# Mutations in a nanobody designed against ribosomal protein bS6

The target was small ribosomal subunit protein bS6 from an unclassified Candidatus Pelagibacter.

Target sequence: MKLYEHTIITKPNLTKSQLEEVHNSLKSLIEKNSGKIIKIEEWGMLNFSQPIKKTKKGFYSHLKIECPGENILELEKNESINSSILRFLTVKVKKHDLESNYFTLKNPQEGLTNKTKDNETK

Starting nanobody, numbered sequentially along the chain: QVQLQESGGGLVQAGGSLRLSCAASGSTTSGFIVGWYRQAPGKQRELVAVILGSNPRYADSVKGRFTISRDNAKNTVYLQMDSLRPEDTAVYYCNAYDPLYTGERYWGQGTQVTVSS

Structure prediction before any mutation:
Amino acid sequence: MKLYEHTIITKPNLTKSQLEEVHNSLKSLIEKNSGKIIKIEEWGMLNFSQPIKKTKKGFYSHLKIECPGENILELEKNESINSSILRFLTVKVKKHDLESNYFTLKNPQEGLTNKTKDNETK
Amino acid sequence: QVQLQESGGGLVQAGGSLRLSCAASGSTTSGFIVGWYRQAPGKQRELVAVILGSNPRYADSVKGRFTISRDNAKNTVYLQMDSLRPEDTAVYYCNAYDPLYTGERYWGQGTQVTVSS
Repeated sequence: MKLYEHTIITKPNLTKSQLEEVHNSLKSLIEKNSGKIIKIEEWGMLNFSQPIKKTKKGFYSHLKIECPGENILELEKNESINSSILRFLTVKVKKHDLESNYFTLKNPQEGLTNKTKDNETK
Repeated sequence: QVQLQESGGGLVQAGGSLRLSCAASGSTTSGFIVGWYRQAPGKQRELVAVILGSNPRYADSVKGRFTISRDNAKNTVYLQMDSLRPEDTAVYYCNAYDPLYTGERYWGQGTQVTVSS
């Protein structure tokens, strides 16, 4: 078991369902042979400093992984033929950086304000 | 291979402003994620602001008061800190991360910001 940090960029025009399918496929490859995803950081839609394949933006996802090295080989092979993926990088690390939390875009569950408003009038 | 040097810290009165600089040497950081973190005494280090390309993000505690920017020609990232509060007192660290080509992470040694009431 080794530790990896994996960054992927997907096409900007994927639907939520299509993006989820990509991520689920990658999760399945990572979780073979007792592999596991320690943390997922969704960095979101970001503009590139330089175009990638004539595209100016894409969805960044960053994964912190514990798995055998052969899982990474299969993962990258799958990614290299996936037309939804613009770029990927895997780095082997000695320990995960759980403190940086780059571009943590989750603010989402602010919640129930609209439902509270609906209850207010009477 | 990349070395980061922070500057611009110091002592300032509440309501004042400071501009921190993170100058990189060794290689361009134009495609890197560059972030400012801070650590107050007795607290965990926290992300304050981050930029990738021209895409900034901010912690809620500083949004509207702090502005991160990048000058690729000077290989430098700035943190403009306005309307400073005593709670902003901390050591501020610059971090650079190359997510696409090397996966390397770099830290500066930090610069002290002290905001007096």

All structures and binding effects described here were predicted by computation, and none was measured.

## 1. Ile33Pro and Gly103Ala

The predicted effect of Ile33Pro with Gly103Ala was negative, so the starting design was kept. Ile33, in the binder's CDR1 loop, had packed against target Trp43, Tyr102 and Phe103, while Gly103 in CDR3 only grazed the target. The variant could not be placed reliably, but proline may have covered this aromatic patch less well.

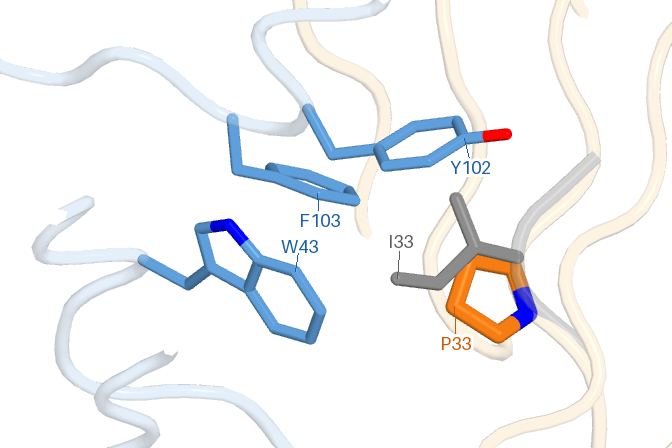
Ile33Pro overlaid on the earlier pose, with the old side chain gray, the new one orange and target Trp43, Tyr102 and Phe103 blue. In every panel, a dashed line is a polar contact in that particular model; only those that persist from model to model count as bonds in the text.

## 2. Leu52Ile and Gly103Phe

Leu52Ile with Gly103Phe was predicted to weaken binding greatly, and both were dropped. Leu52 in CDR2 had rested on target Leu46, Tyr60 and Phe103, and binder Gly103 lay near target Leu89 and Val91. No dependable complex emerged. Altered branching at 52 or a bulky ring at 103 could have spoiled the fit.

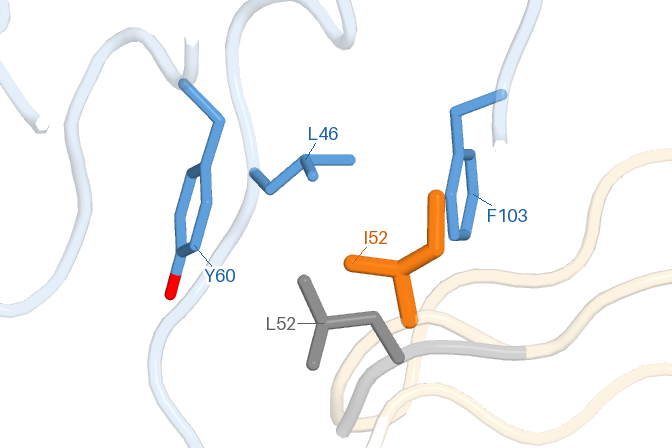
Leu52Ile overlaid on the earlier pose, with target Leu46, Tyr60 and Phe103.

## 3. Pro56Arg and Tyr101Asn

With Pro56Arg and Tyr101Asn, the nanobody was more likely to bind, by the model, and became the best design so far. In CDR3, Tyr101 had packed against target Arg87, whereas Asn101 hydrogen-bonded to it. In CDR2, Arg56 brushed target Glu110, where proline had made no lasting contact. A small polar partner may have suited the target arginine, although neither mutation was tested alone.

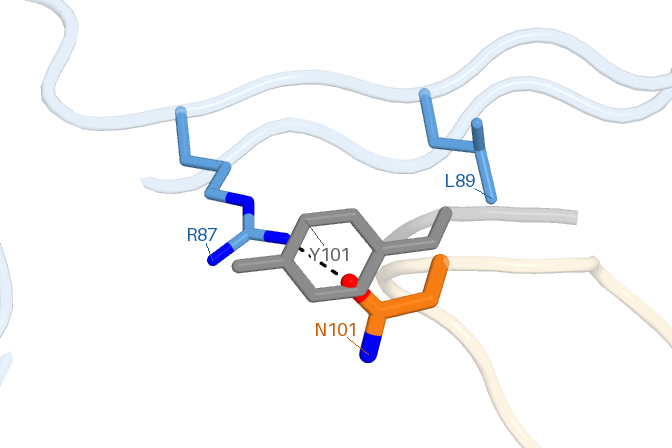
Tyr101Asn beside target Arg87 and Leu89.

## 4. Pro99Thr and Leu100Trp

The CDR3 pair Pro99Thr and Leu100Trp had a negative predicted effect and was not kept. Threonine preserved proline's contact with target Trp43. Tryptophan retained packing on target Ile9 and Arg87 and added Thr7 and Leu89, but the backbone hydrogen bond to Arg87 disappeared. That loss, or a loop loosened by removing proline, may have outweighed the extra packing.

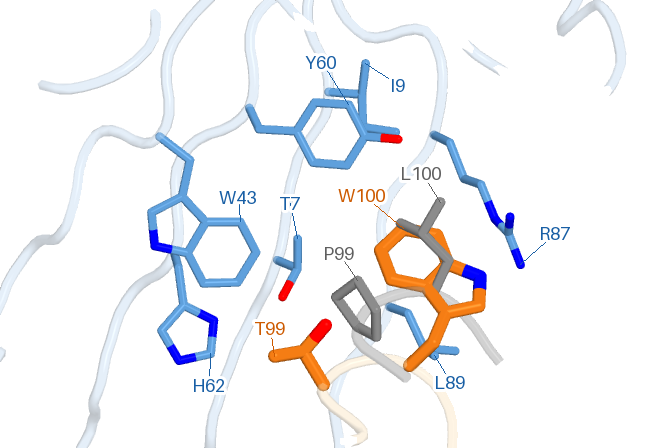
Leu100Trp and Pro99Thr among target Thr7, Ile9, Trp43, Arg87 and Leu89.

## 5. Tyr58Trp and Tyr97Val

Tyr58Trp with Tyr97Val made binding far less likely, by the model, and was discarded. Tyr97 in CDR3 had lain against target Trp43, His62 and Tyr102, while Tyr58 in CDR2 only skimmed target Leu105 and Glu120. The variant's placement was too uncertain to show which change mattered.

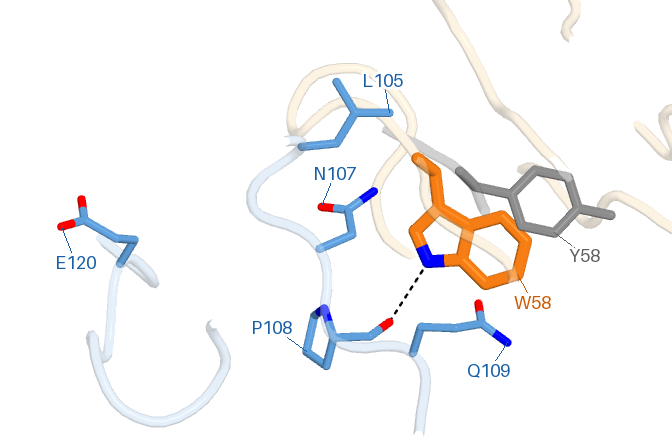
Tyr58Trp near target Leu105, Asn107 and Glu120.

## 6. Asp98Phe and Pro99Lys

For Asp98Phe with Pro99Lys, the predicted effect was strongly negative, and neither was retained. Binder Asp98 had lightly touched target Leu89, and binder Pro99 had packed against target Trp43. No reliable arrangement was found. Exchanging an acid and a rigid residue for larger side chains may have reshaped CDR3.

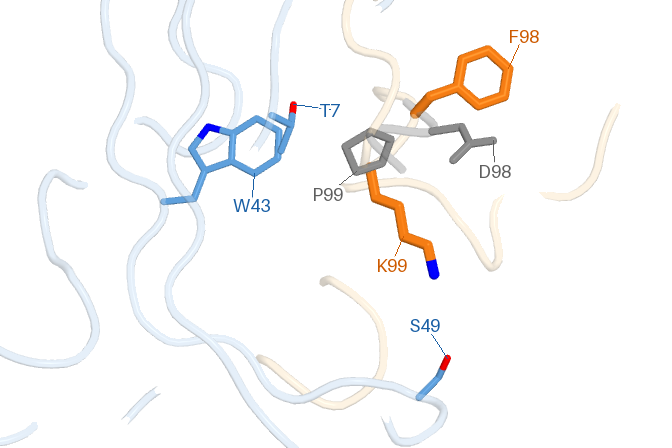
Pro99Lys and Asp98Phe with target Thr7, Trp43 and Ser49.

## 7. Ile33Pro and Asn101Glu

Ile33Pro with Asn101Glu was predicted to weaken binding and was set aside. Binder Glu101 replaced the hydrogen bond to target Arg87 with a salt bridge, but binder Pro33 no longer reached target Tyr102. The nanobody shifted, and its Asn55 lost packing on target Leu46 and a hydrogen bond to the target Asn47 backbone. The new charge pair apparently did not offset these losses.

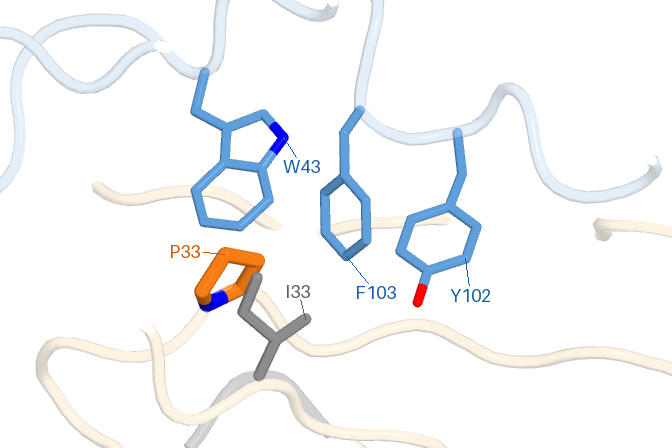
Ile33Pro with target Trp43, Tyr102 and Phe103.

## 8. Ser30Ile and Tyr58Asp

The variant carrying Ser30Ile and Tyr58Asp was less likely to bind, by the model, and was dropped. Position 30 in CDR1 grazed target Ser49 with either side chain. Binder Asp58 lost the tyrosine's faint contacts with target Leu105 and Glu120. These small differences did not clearly explain the result.

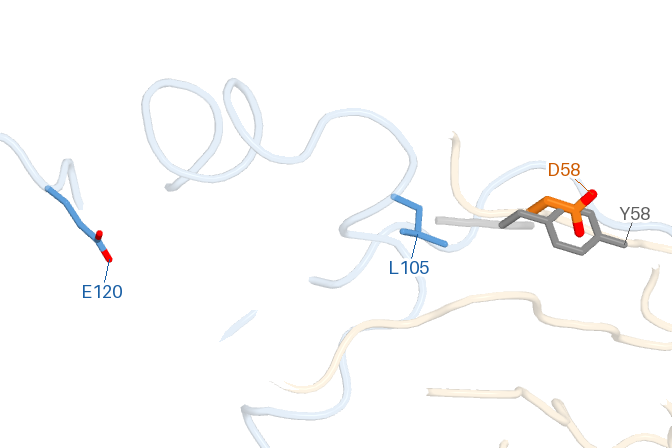
Tyr58Asp with target Leu105 and Glu120.

## 9. Ile33Phe and Tyr97Thr

Together, Ile33Phe and Tyr97Thr had a large negative predicted effect, leaving the best design so far unchanged. Both original residues had packed against target Trp43 and Tyr102. Enlarging one while shrinking the other may have disrupted their shared surface, but there was no trustworthy structure to confirm this.

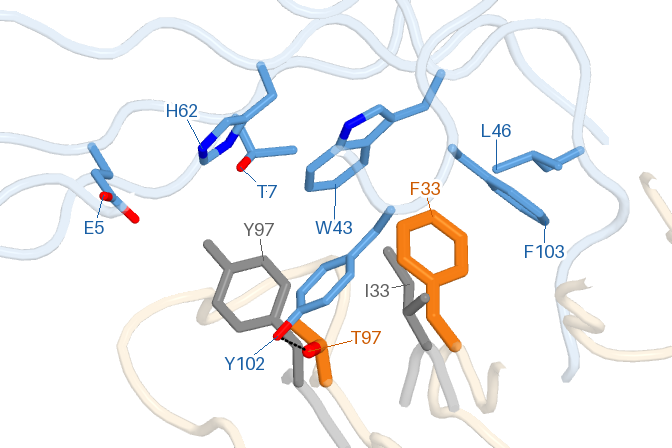
Ile33Phe and Tyr97Thr among target Trp43, His62, Tyr102 and Phe103.

## 10. Tyr97Lys and Gly103Ser

Tyr97Lys with Gly103Ser was predicted to weaken binding sharply and was not adopted. The model could not settle on a binding position. Lysine may have been costly to bury where tyrosine had met target Trp43, His62 and Tyr102. Alternatively, CDR3 may have needed glycine's backbone freedom at 103.

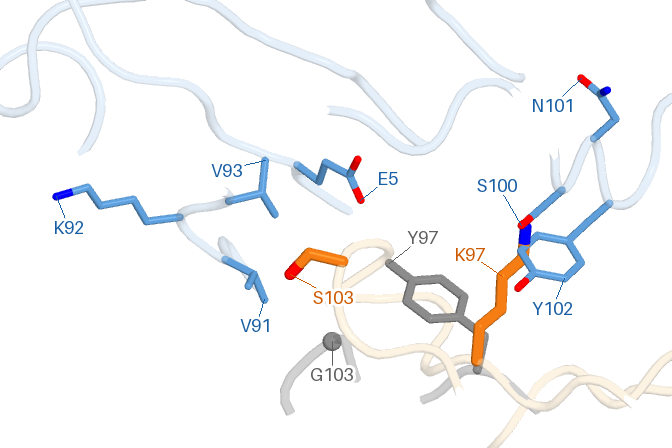
Tyr97Lys and Gly103Ser overlaid on the earlier pose, with target Glu5, Val91 and Tyr102.

## 11. Val50Trp and Thr102Met

After Val50Trp and Thr102Met, the nanobody was much less likely to bind, by the model, so both were discarded. Val50 in CDR2 had packed against target Phe103, and Thr102 in CDR3 had brushed target Leu89 and Val91. Both replacements were larger, making crowding plausible, although the new contacts could not be established.

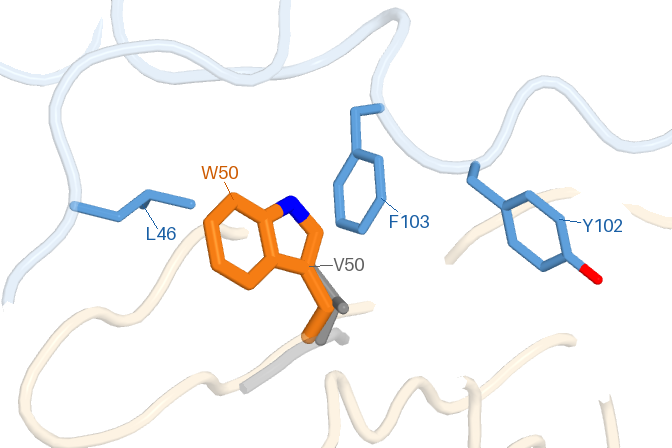
Val50Trp with target Leu46, Tyr102 and Phe103.

## 12. Arg57Lys and Tyr97Leu

The predicted effect of Arg57Lys with Tyr97Leu was negative, and neither was kept. Arg57 in CDR2 had packed against target Phe103 and Leu105, which lysine only skimmed. Binder Leu97 retained just a glancing contact with target Trp43. The nanobody moved and lost further contacts, including the hydrogen bond to target Asn47. Because lysine preserved the charge, arginine's broad, flat tip may have mattered for packing.

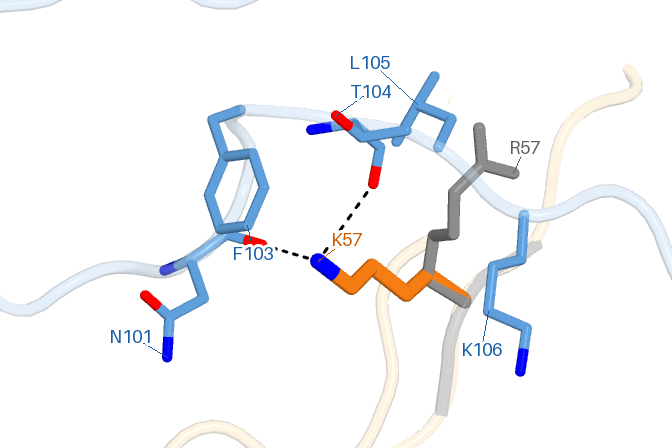
Arg57Lys with target Asn101, Phe103 and Leu105, the earlier binder overlaid on the new pose.

## 13. Leu100Arg and Arg105Gln

Leu100Arg with Arg105Gln was predicted to weaken binding greatly and was rejected. In CDR3, Leu100 had packed against target Ile9 and Arg87, and Arg105 had formed salt bridges with target Glu5 and Asp97. No convincing complex resulted. Placing a positive charge beside target Arg87, or removing one from the acidic patch, could have been responsible.

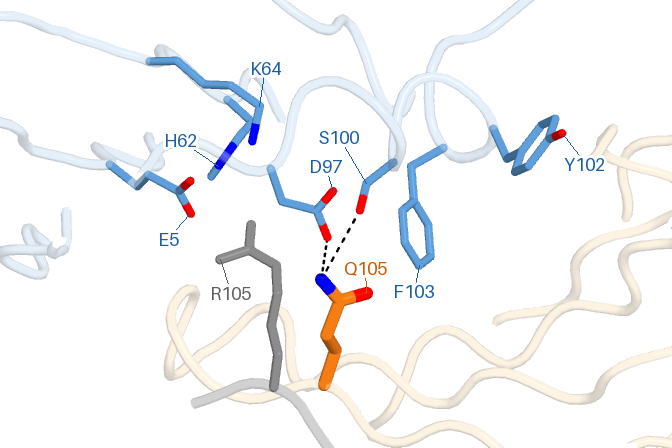
Arg105Gln with target Glu5, Lys64, Asp97 and Tyr102.

## 14. Gly53Phe and Tyr97Gly

Gly53Phe with Tyr97Gly was predicted to strengthen binding greatly, and this variant became the best design so far. In CDR2, Phe53 packed against target Phe48 and Ser49, where glycine had only grazed the serine. Binder Gly97 gave up the tyrosine's contacts with target Trp43, His62 and Tyr102.

The nanobody also shifted. Its framework Tyr37 gained a hydrogen bond to the target Asn101 backbone, its Leu47 met target Phe103, and its Leu100 reached target Leu89. Hydrogen bonds from binder Asn95 to target Tyr102 and from binder Asn101 to target Arg87 were lost. Adding one ring and removing another may have allowed a better overall seating, but their contributions could not be separated.

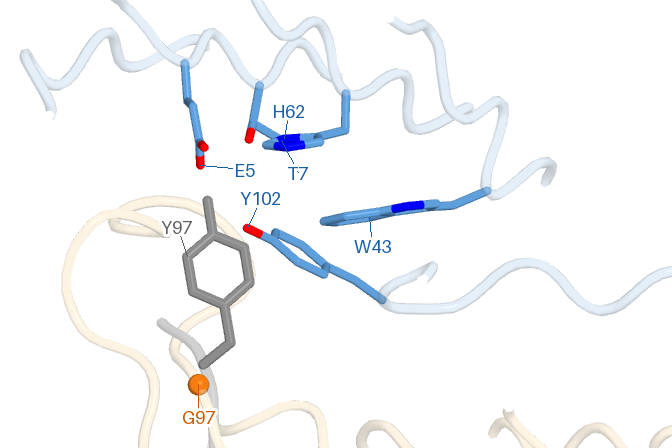
Tyr97Gly with target Glu5, Trp43, His62 and Tyr102.

## 15. Arg57Tyr and Pro99Phe

Arg57Tyr and Pro99Phe had a strongly negative predicted effect and were dropped. Binder Arg57 had hydrogen-bonded to the target Trp43 backbone and packed against target Phe103 and Leu105, whereas tyrosine met only target Lys106. Binder Phe99 still contacted target Trp43 but lost a backbone hydrogen bond to target Thr7. The recently gained Tyr37 bond and the binder Leu47 contact with target Phe103 also vanished, suggesting a disturbance that reached the framework.

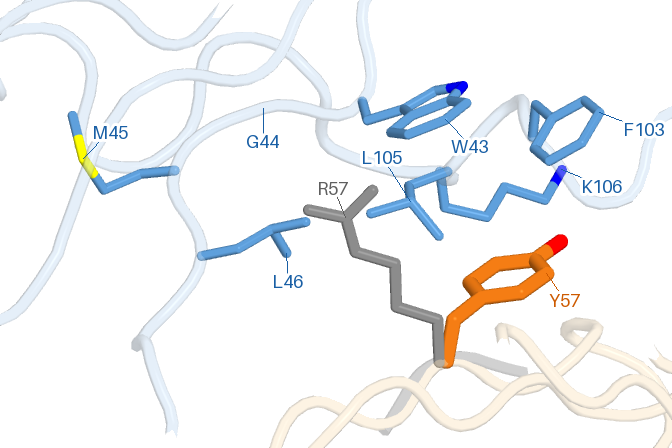
Arg57Tyr with target Trp43, Phe103, Leu105 and Lys106.

## 16. Val50Ile and Leu100Lys

Val50Ile with Leu100Lys left the nanobody far less likely to bind, by the model, and was not carried forward. Binder Val50 had contacted target Phe103, and binder Leu100 had sat against target Thr7, Arg87 and Leu89. The variant could not be positioned with confidence. Lysine may have been repelled by target Arg87, though added bulk at 50 could also have contributed.

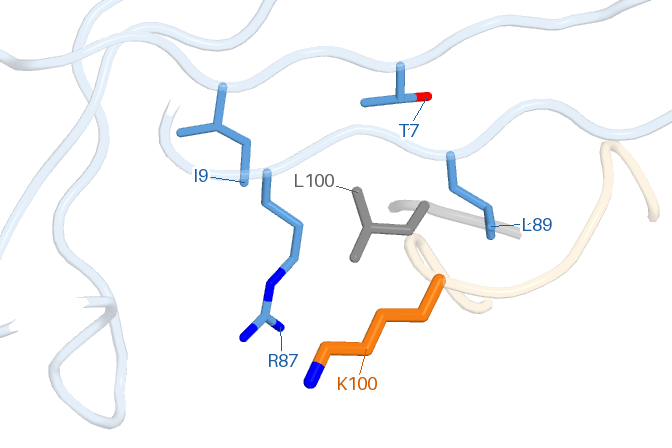
Leu100Lys overlaid on the earlier pose, with target Thr7, Ile9, Arg87 and Leu89.

## 17. Thr29Ile and Ser54Thr

The predicted effect of Thr29Ile with Ser54Thr was positive, making this the best design so far. Position 29 in CDR1 made no lasting target contact before or after, and position 54 in CDR2 continued to brush target Asn47. Binder Pro99 lost its packing on target Trp43. The contacts did not explain the gain.

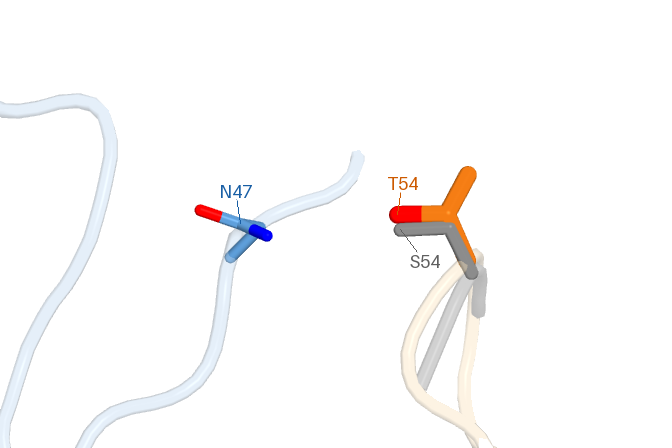
Ser54Thr beside target Asn47.

## 18. Phe53Tyr and Leu100Trp

Phe53Tyr with Leu100Trp was predicted to weaken binding markedly, and neither was retained. Binder Tyr53 kept target Ser49 but lost Phe48, while binder Trp100 added target Ile9. Despite some gains elsewhere, framework Tyr37 and Leu47 let go of target Asn101 and Phe103, respectively. The added hydroxyl or the bulky tryptophan may have unseated the nanobody.

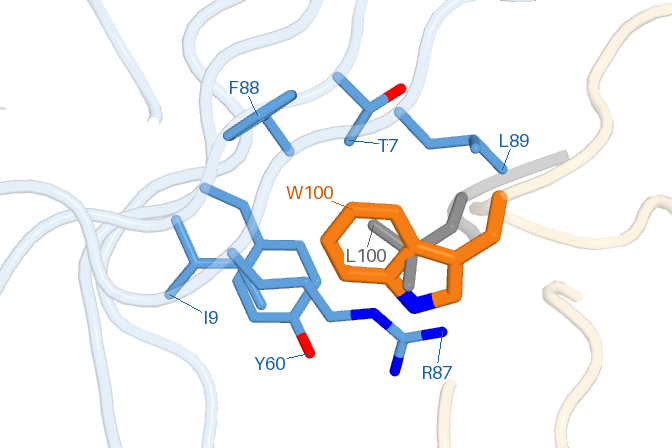
Leu100Trp among target Thr7, Ile9, Arg87 and Leu89.

## 19. Asn101Tyr and Thr102Ser

With Asn101Tyr and Thr102Ser, binding was much less likely, by the model, and the variant was discarded. Binder Asn101 had packed against target Val91, which tyrosine only grazed. Binder Thr102 had by now been hydrogen-bonding to target Glu5 and packing against target His62 and Tyr102, and serine lost all of these contacts. Since serine retains a hydroxyl, threonine's methyl group may have helped hold the residue in place.

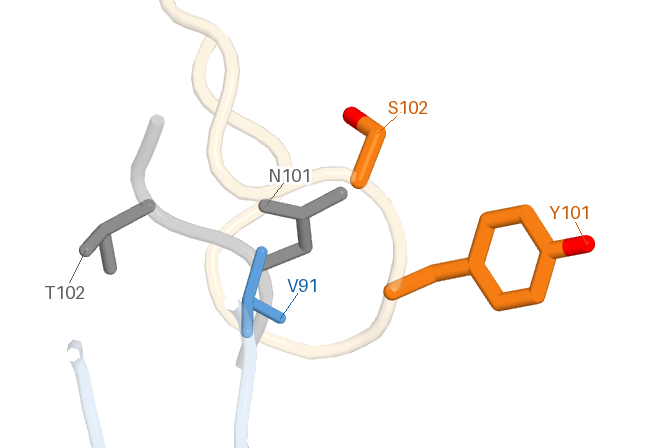
Thr102Ser and Asn101Tyr with target Val91, the earlier binder overlaid on the new pose.

## The final design and what the predictions favored

Variant 17 was the best overall and was predicted to bind far better than the starting nanobody. It carried Thr29Ile, Gly53Phe, Ser54Thr, Pro56Arg, Tyr97Gly and Tyr101Asn, and its interface was modelled with confidence.

Final sequence: QVQLQESGGGLVQAGGSLRLSCAASGSTISGFIVGWYRQAPGKQRELVAVILFTNRRYADSVKGRFTISRDNAKNTVYLQMDSLRPEDTAVYYCNAGDPLNTGERYWGQGTQVTVSS

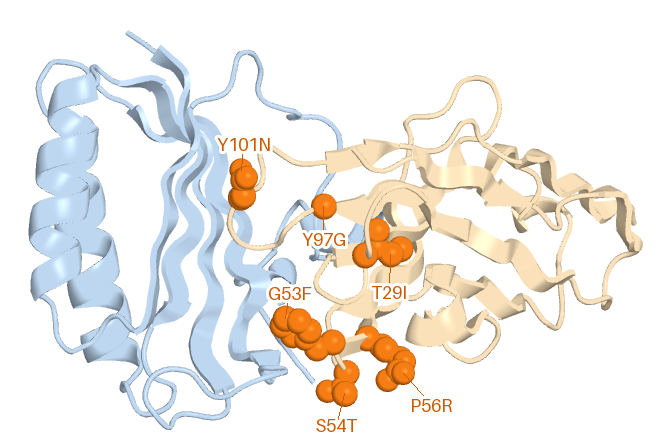
The final complex, with the target pale blue, the binder pale orange and side chains that differ from the start as orange spheres.

Because mutations came in pairs, preferences at single positions remained inferences. The predictions favored moderately sized hydrophobic side chains around target Phe103, supplied by binder Ile33, Leu47, Val50 and Leu52. They also favored phenylalanine at binder position 53, against target Phe48, together with glycine at 97. That glycine may have made room for binder Thr102 to reach target His62 and Tyr102. Leucine at binder position 100 suited target Thr7, Arg87 and Leu89, and asparagine at 101 fared better than tyrosine or glutamate.

Polar contacts complemented this packing. Binder Tyr37, Asn55 and Arg57 hydrogen-bonded to the target backbone, binder Thr102 bonded to target Glu5, and framework Arg45 formed a salt bridge with target Asp97.

The predictions disfavored binders with a positive charge or tryptophan at 100, extra bulk at 50, or replacements of Ile33, Arg57, Tyr58, Pro99, Thr102 or Gly103. Valine, threonine, lysine and leucine at 97 also fared poorly in the pairs tried. Overall, they favored a close fit shared across the loops and framework over extra contacts from one larger side chain.